A lone tryptophan sat on a helix at the binding site of this acyl carrier protein from Chloroflexota, among aliphatic side chains and many acidic ones. The binder was an antibody Fv with a heavy chain (HC) and a light chain (LC).

Target sequence: MSTLDELKKILARVSRHSEQDIAPETALKDLKIDSLHWVQIIVAVESTFDIEIDIDRMREFVTVGDFLNHIDELVGALDDT

Starting design: VH: EVQLVQSGAEVKKPGESLKISCKGSGYNFRKYSIGWVRQMPGKGLEWMGIIYPVDSVTRYSPSFQGQVTISADKSITTAYLQWSSLKASDTAMYYCARLSLSKGRMYWGQGTLVTVSS VL: DIVMTQTPLSSPVTLGQPASISCRSSQSLLSFLGKYELSWLQQRPGQPPRLLIYDASNRASGVPDRFSGSGAGTDFTLKISRVEAEDVGVYYCMQHVQYPYTFGGGTKVEIK

Predicted complex (target, then binder):
């Protein structure tokens, strides 16, 4: 399962959207995620991909694609080890 | 165990260049940011800047922008703080730190004392 | 930049008595996660800083329960319920809600 597929599953589960309605161009604001759900999303992403996300970097993400690209960079670091 | 080991103390003259190091071990270096903190003699802590080794993005506090260079070499798990021309006012203790504040953790190097005097 | 103001600058305390340190920020430290991104650090003489409190009120691992943090918005407090000799040092608050991260000016705790 791709990084995008896993991320879409997490976002859909928490935000009550369909996975097929989530794409890289989707604005994160359009998912209407509140602070409690953001915490859940971050925990799920970190657990699923075995990464640690810096909150400071999270603030700059506008789209699902921004989030995905950062996850891919961190996962790529795992593959180097 | 996570460790940050910094290079040794430096005694320099104004106008000289300097590059000090912070070697990380016991964790995946590429996954975590490294920050640099200055403490002038008898003074408080000042955040200088931060680097994200995964993509080499670097952020400087405004008073340090253009004054120092922060870099990293992922192949030897080492971050650097560098001056092209030291000033007497650069005399300070310099710490590197790995931040995991959302997880309630910080890891600090032992510090590098830099003395710049004519 | 977010300005962090600590009071007092110096807190001489009788051994076994409480200490209280205040930190004020120039703007709210509330993040999009609903948490206050405020940490308290301890620097013992001759040592690097160490994390005591994160998210305003959570103790870091290995920190004794005599240390507690509280506060919200722009006003935060670190309390030491019973000061011990090993608590001598300088205490800093630090915000990490936005870059650049900034420290308070420090509070020296010493035994009188």
């Amino acid at each position: 399962m791709s990084t995008l597929d896993e991320l879409k599953k997490i976002l859909a589960r928490v935000s009550r959207h369909s996975e097929q309605d989530i794409a890289p161009e989707t604005a994160l604001k359009d998912l209407k995620i509140d602070s409690l759900h953001w915490v859940q999303i971050i925990v799920a992403v970190e657990s699923t991909f075995d990464i640690e996300i810096d909150i400071d970097r999270m603030r700059e993400f506008v789209t699902v694609g921004d989030f995905l690209n950062h996850i891919d960079e961190l996962v790529g670091a795992l593959d180097d080890t | 165990e996570v460790q940050l080991v910094q290079s040794g103390a430096e005694v320099k003259k104004p106008g000289e260049s300097l590059k000090i190091s912070c070697k990380g071990s016991g964790y995946n270096f590429r996954k975590y940011s490294i920050g640099w903190v200055r403490q002038m003699p008898g003074k408080g802590l000042e955040w200088m800047g931060i680097i994200y080794p995964v993509d080499s993005v670097t952020r400087y506090s405004p008073s340090f922008q253009g004054q120092v260079t922060i870099s990293a070499d992922k192949s030897i798990t080492t971050a650097y703080l560098q001056w092209s021309s030291l000033k007497a006012s650069d005399t300070a203790m310099y710490y590197c730190a790995r931040l995991s504040l959302s997880k309630g953790r910080m890891y600090w190097g032992q510090g590098t004392l830099v003395t710049v005097s004519s | 930049d977010i300005v962090m103001t600590q009071t007092p600058l110096s807190s001489p305390v009788t051994l076994g008595q409480p200490a209280s340190i205040s930190c004020r920020s120039s703007q709210s430290l509330l993040s999009f996660l609903g948490k206050y991104e405020l940490s308290w650090l301890q620097q013992r003489p001759g040592q690097p800083p160490r994390l005591l409190i994160y998210d305003a009120s959570n103790r870091a691992s290995g920190v004794p329960d005599r240390f507690s943090g509280s506060g919200a918005g722009t006003d935060f407090t670190l309390k030491i319920s019973r000061v011990e000799a090993e608590d001598v040092g300088v205490y800093y608050c630090m915000q990490h809600v936005q870059y650049p991260y900034t420290f308070g000016g420090g509070t020296k705790v010493e035994i009188k």

Numbering ran sequentially along each chain, without an antibody numbering scheme, and residues lacking an HC or LC label belong to the target. All structures and outcomes were computed, and none was confirmed by experiment. Each round began from the best design so far, called the parent sequence.

## Round 1: LC 96 and 97

H to N at LC position 96, with V to N at LC position 97, scored below the starting design. In CDR-L3, LC H96 had grazed R59, and LC V97 had hydrogen-bonded to it through the backbone. The variant could not be placed reliably, so the cause remained unclear.

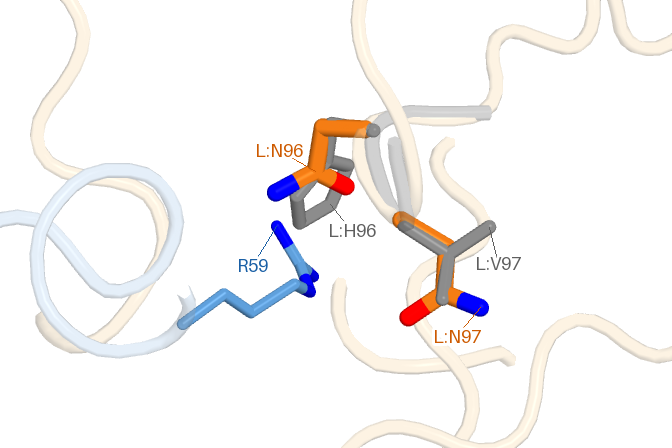
The mutations to N at LC positions 96 and 97 are laid onto the parent pose near R59, with old side chains gray, new ones orange and target residues blue. The close-ups each come from a single predicted structure, whose polar contacts are dashed; the discussion ignores those that don't recur across predictions.

## Round 2: LC 35 and 97

With K to W at LC position 35 and V to D at LC position 97, predicted affinity was far lower. LC K35 had made no consistent contact, whereas LC V97 had its backbone bond to R59. No dependable pose emerged. A bulky ring might have disturbed CDR-L1, or the acidic target might have repelled the added carboxylate.

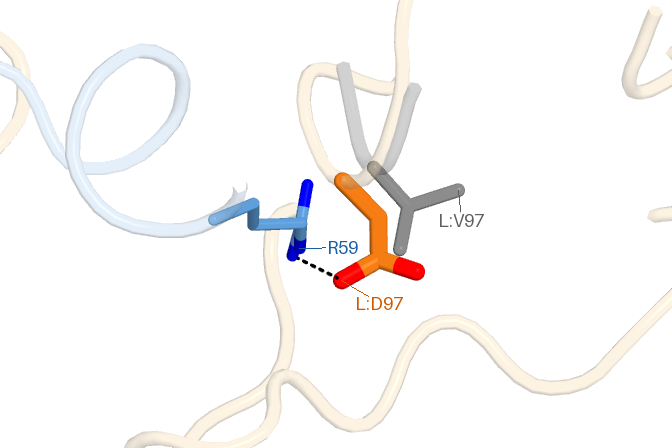
V to D at LC position 97 is shown beside R59.

## Round 3: HC 33 and 55

S to F at HC position 33 and D to I at HC position 55 came out far behind in the prediction. HC S33 had only brushed D54, while HC D55 in CDR-H2 had formed a salt bridge with R57. Isoleucine could not supply that charge, and phenylalanine may have been too large, but the new pose was too uncertain to tell.

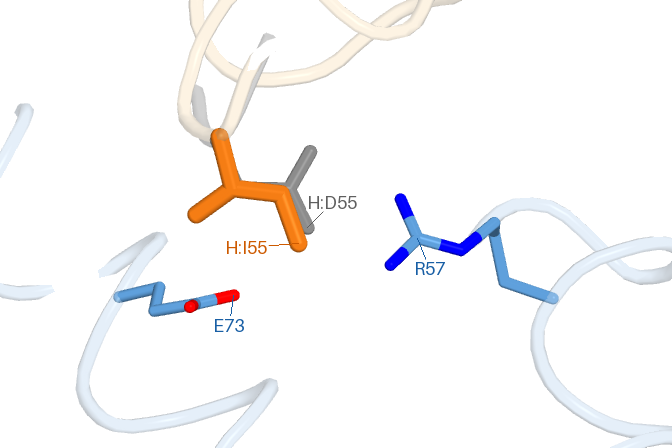
D to I at HC position 55 is laid onto the parent pose with R57 and E73.

## Round 4: HC 31 and LC 33

K to V at HC position 31, together with L to V at LC position 33, gave higher predicted affinity. In CDR-H1, the lysine had hydrogen-bonded to the D50 backbone and rested against L78; the valine lay against both L74 and L78, a plausible hydrophobic match. LC L33 had reached W38, V39, I42 and I55, of which the shorter valine kept only I55.

Elsewhere, HC S102 met I55 and LC H96 gained a hydrogen bond to D56, while HC Y52 left D54. Neither mutation could be credited alone, and both entered the parent sequence.

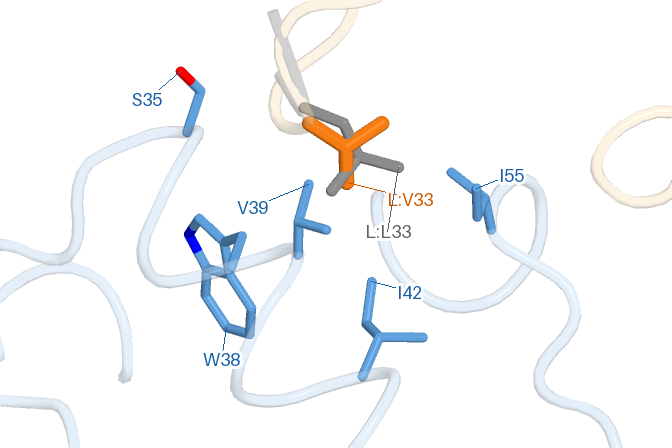
L to V at LC position 33 is shown with S35, W38, V39, I42 and I55.

## Round 5: LC 32

F to V at LC position 32 scored far below the parent sequence. This CDR-L1 phenylalanine had nestled among W38, I55, M58 and R59. The variant had no trustworthy pose, but valine was probably too small to span that patch.

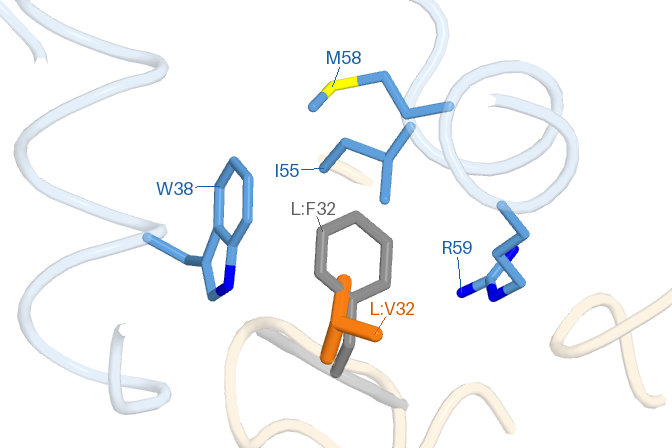
F to V at LC position 32 is shown among W38, I55, M58 and R59.

## Round 6: HC 52 and LC 32

After Y to N at HC position 52 and F to Y at LC position 32, predicted affinity was much lower. HC Y52 had leaned on R57, and LC F32 had filled the patch beside W38. Losing the first ring or burying a hydroxyl on the second could each have been costly; the prediction settled on no arrangement that distinguished them.

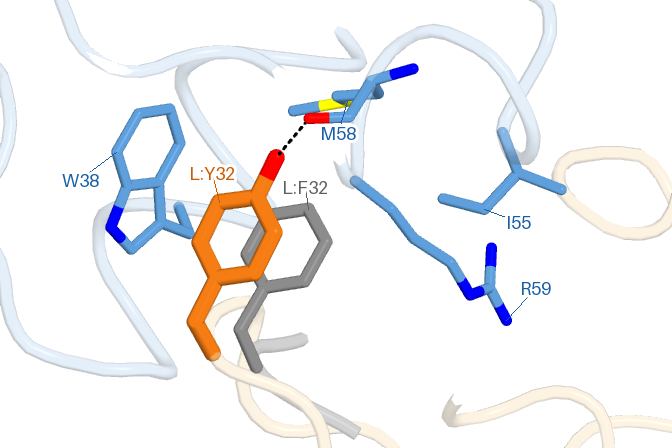
F to Y at LC position 32 is shown with W38, I55, M58 and R59.

## Round 7: HC 100

S to L at HC position 100 came out ahead in the prediction. This CDR-H3 serine had hydrogen-bonded to E52, whereas leucine packed against E52 and D54. Even acidic residues offer carbon surface, and covering it may have outweighed the lost bond.

HC N28 also gained a hydrogen bond to the A77 backbone, and LC H96 settled against D56. HC Y32 and HC K103 stopped packing against E52, and LC Y101 lost a hydrogen bond to D56. The leucine joined the parent sequence.

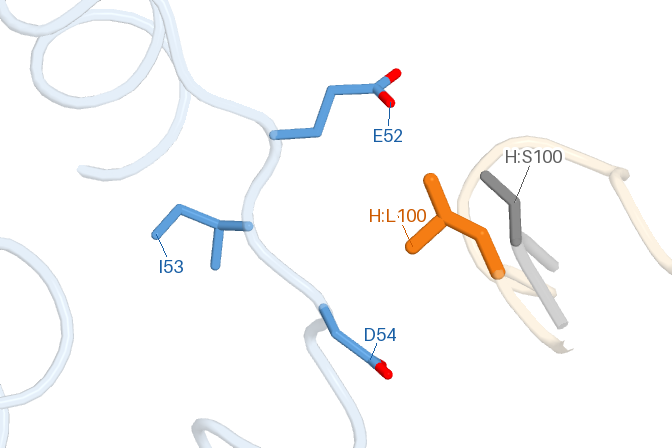
S to L at HC position 100 is shown beside E52, I53 and D54.

## Round 8: HC 28 and 55

N to D at HC position 28, paired with D to G at HC position 55, scored far below the parent sequence. HC N28 had held the A77 backbone and touched L78, but aspartate made no lasting contact. Glycine gave up the R57 salt bridge and scarcely reached E73, while HC V31 lost L78. Losses at either site could have accounted for the drop.

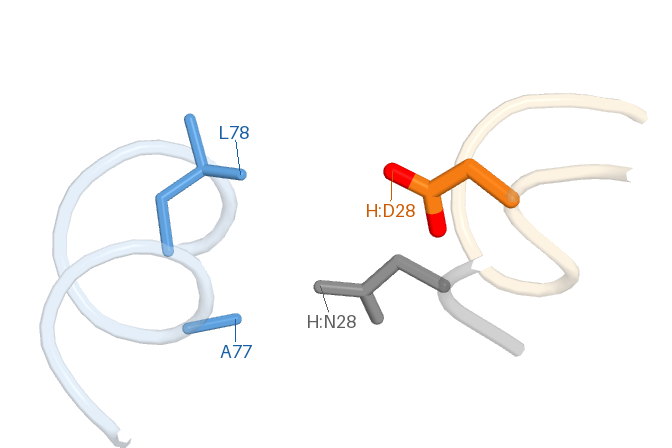
N to D at HC position 28 is shown near A77 and L78.

## Round 9: LC 99

Y to E at LC position 99 left predicted affinity about unchanged. The tyrosine had rested on E60; glutamate put a like charge near it, and HC N28 lost contact with L78. These contacts did not explain the tolerance, and the mutation was not carried forward.

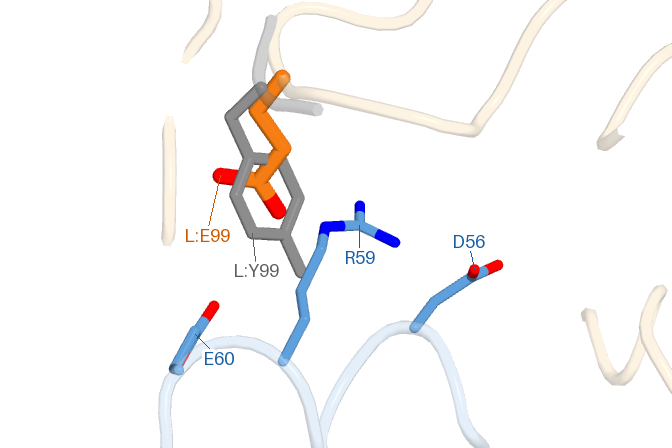
Y to E at LC position 99 is shown with D56, R59 and E60.

## Round 10: HC 57 and LC 33

V to Y at HC position 57 and V to L at LC position 33 came out behind in the prediction. The tyrosine kept valine's contact with R57 and added packing and a hydrogen bond to E60. The restored leucine again reached beyond I55 to W38, V39 and I42. HC Y52 regained D54, although HC N28 lost L78. The broader interface offered no clear reason for the decline.

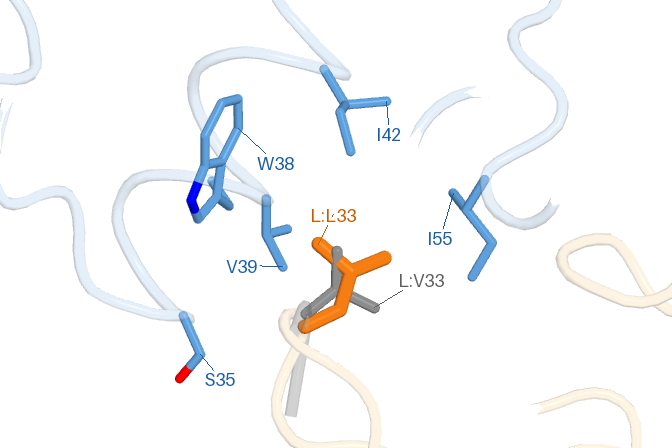
V to L at LC position 33 is shown with S35, W38, V39, I42 and I55.

## Round 11: HC 55 and LC 96

With D to V at HC position 55 and H to R at LC position 96, the design scored far below the parent sequence. HC D55 had paired with R57, and LC H96 had packed against and hydrogen-bonded to D56, with a backbone bond to R59. No reliable complex was predicted, and disruption at either position was plausible.

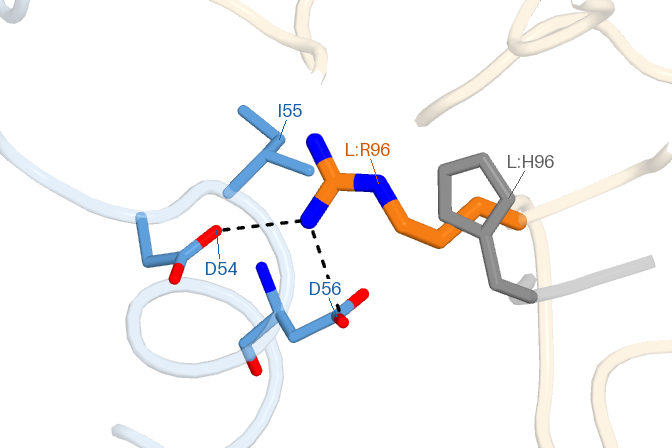
H to R at LC position 96 is shown near D54, I55 and D56.

## Round 12: LC 32

F to L at LC position 32 made predicted affinity far lower. Leucine retained W38 but lost I55, M58 and R59, and a new contact between LC V33 and V39 did not compensate. Hydrophobicity alone seemed insufficient without the reach and flat face of the ring.

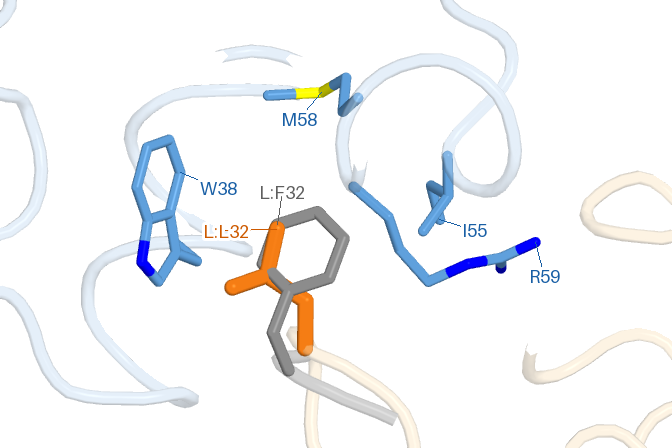
F to L at LC position 32 is shown among W38, I55, M58 and R59.

## Round 13: HC 100 and LC 32

L to S at HC position 100, combined with F to S at LC position 32, came out far behind in the prediction. Packing at both positions gave way to backbone hydrogen bonds, from HC S100 to I55 and from LC S32 to W38. The pose shifted, and CDR-H1 made new contacts but let go of L78. Polar bonds apparently could not replace the lost packing.

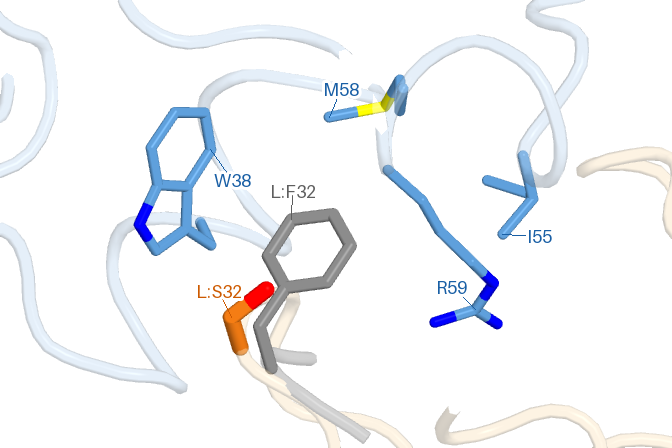
F to S at LC position 32 is shown with W38, I55, M58 and R59.

## Round 14: LC 96

H to R at LC position 96, on its own, scored far below the parent sequence. Arginine kept the D56 packing and the R59 backbone bond, and replaced histidine's hydrogen bond to D56 with a salt bridge. LC Y101 also bonded to D56, yet HC N28 and HC V31 both lost L78. The longer side chain may have bought a local charge pair at the expense of the overall fit.

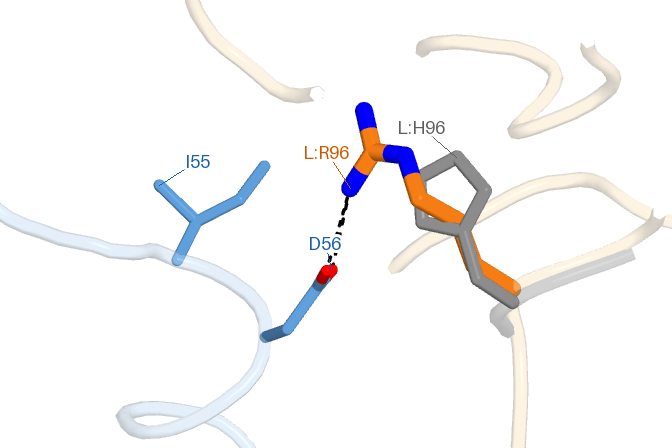
H to R at LC position 96 is shown beside I55 and D56.

## Round 15: HC 105 and LC 99

For R to K at HC position 105 with Y to T at LC position 99, predicted affinity was lower. Lysine preserved the salt bridge to E52, while threonine lost E60 and only skimmed R59; HC N28 also left L78. Since round 9 had tolerated losing the tyrosine, lysine's geometry or threonine itself may have been responsible.

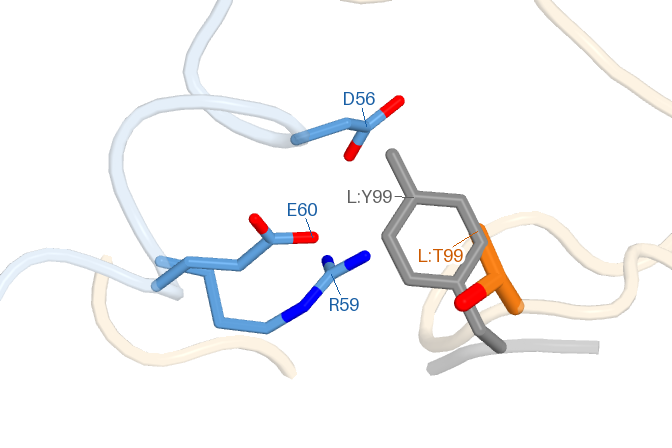
Y to T at LC position 99 is shown with D56, R59 and E60.

## The resulting design

The best design came from round 7 and scored far above the start. It carried K to V at HC position 31, S to L at HC position 100 and L to V at LC position 33.

Final design: VH: EVQLVQSGAEVKKPGESLKISCKGSGYNFRVYSIGWVRQMPGKGLEWMGIIYPVDSVTRYSPSFQGQVTISADKSITTAYLQWSSLKASDTAMYYCARLLLSKGRMYWGQGTLVTVSS VL: DIVMTQTPLSSPVTLGQPASISCRSSQSLLSFVGKYELSWLQQRPGQPPRLLIYDASNRASGVPDRFSGSGAGTDFTLKISRVEAEDVGVYYCMQHVQYPYTFGGGTKVEIK

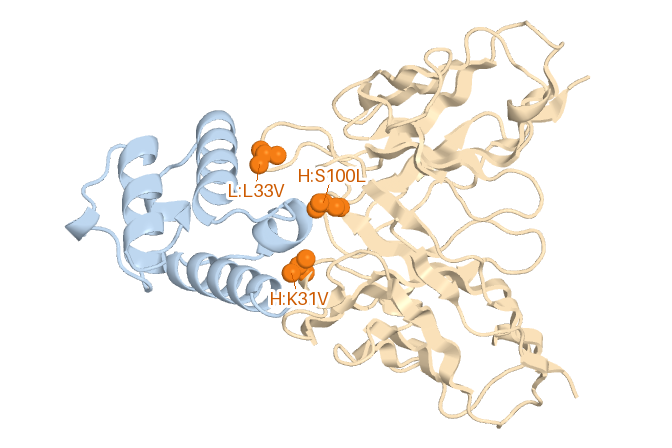
The whole final complex is shown with the target pale blue, the binder pale orange and side chains that differ from the start as orange spheres.

The predictions favored phenylalanine at LC 32 against W38, I55, M58 and R59, histidine at LC 96 against D56, and leucine at HC 100 across E52 and D54. Compact valines at HC 31 and LC 33 were favored as a pair, the first meeting L74 and L78 and the second I55.

Around this packing, the best design kept complementary charges: HC R30 with D80, HC R59 with E60, HC K103 with E46, HC R105 with E52, LC E37 with R59, and HC D55 with R57. Every variant lacking HC D55 fell far behind, though each carried another mutation too. LC 99 was more forgiving and accepted glutamate.

The predictions argued against smaller, nonaromatic residues at LC 32, against arginine at LC 96, and against assuming that an extra contact or salt bridge meant a better fit.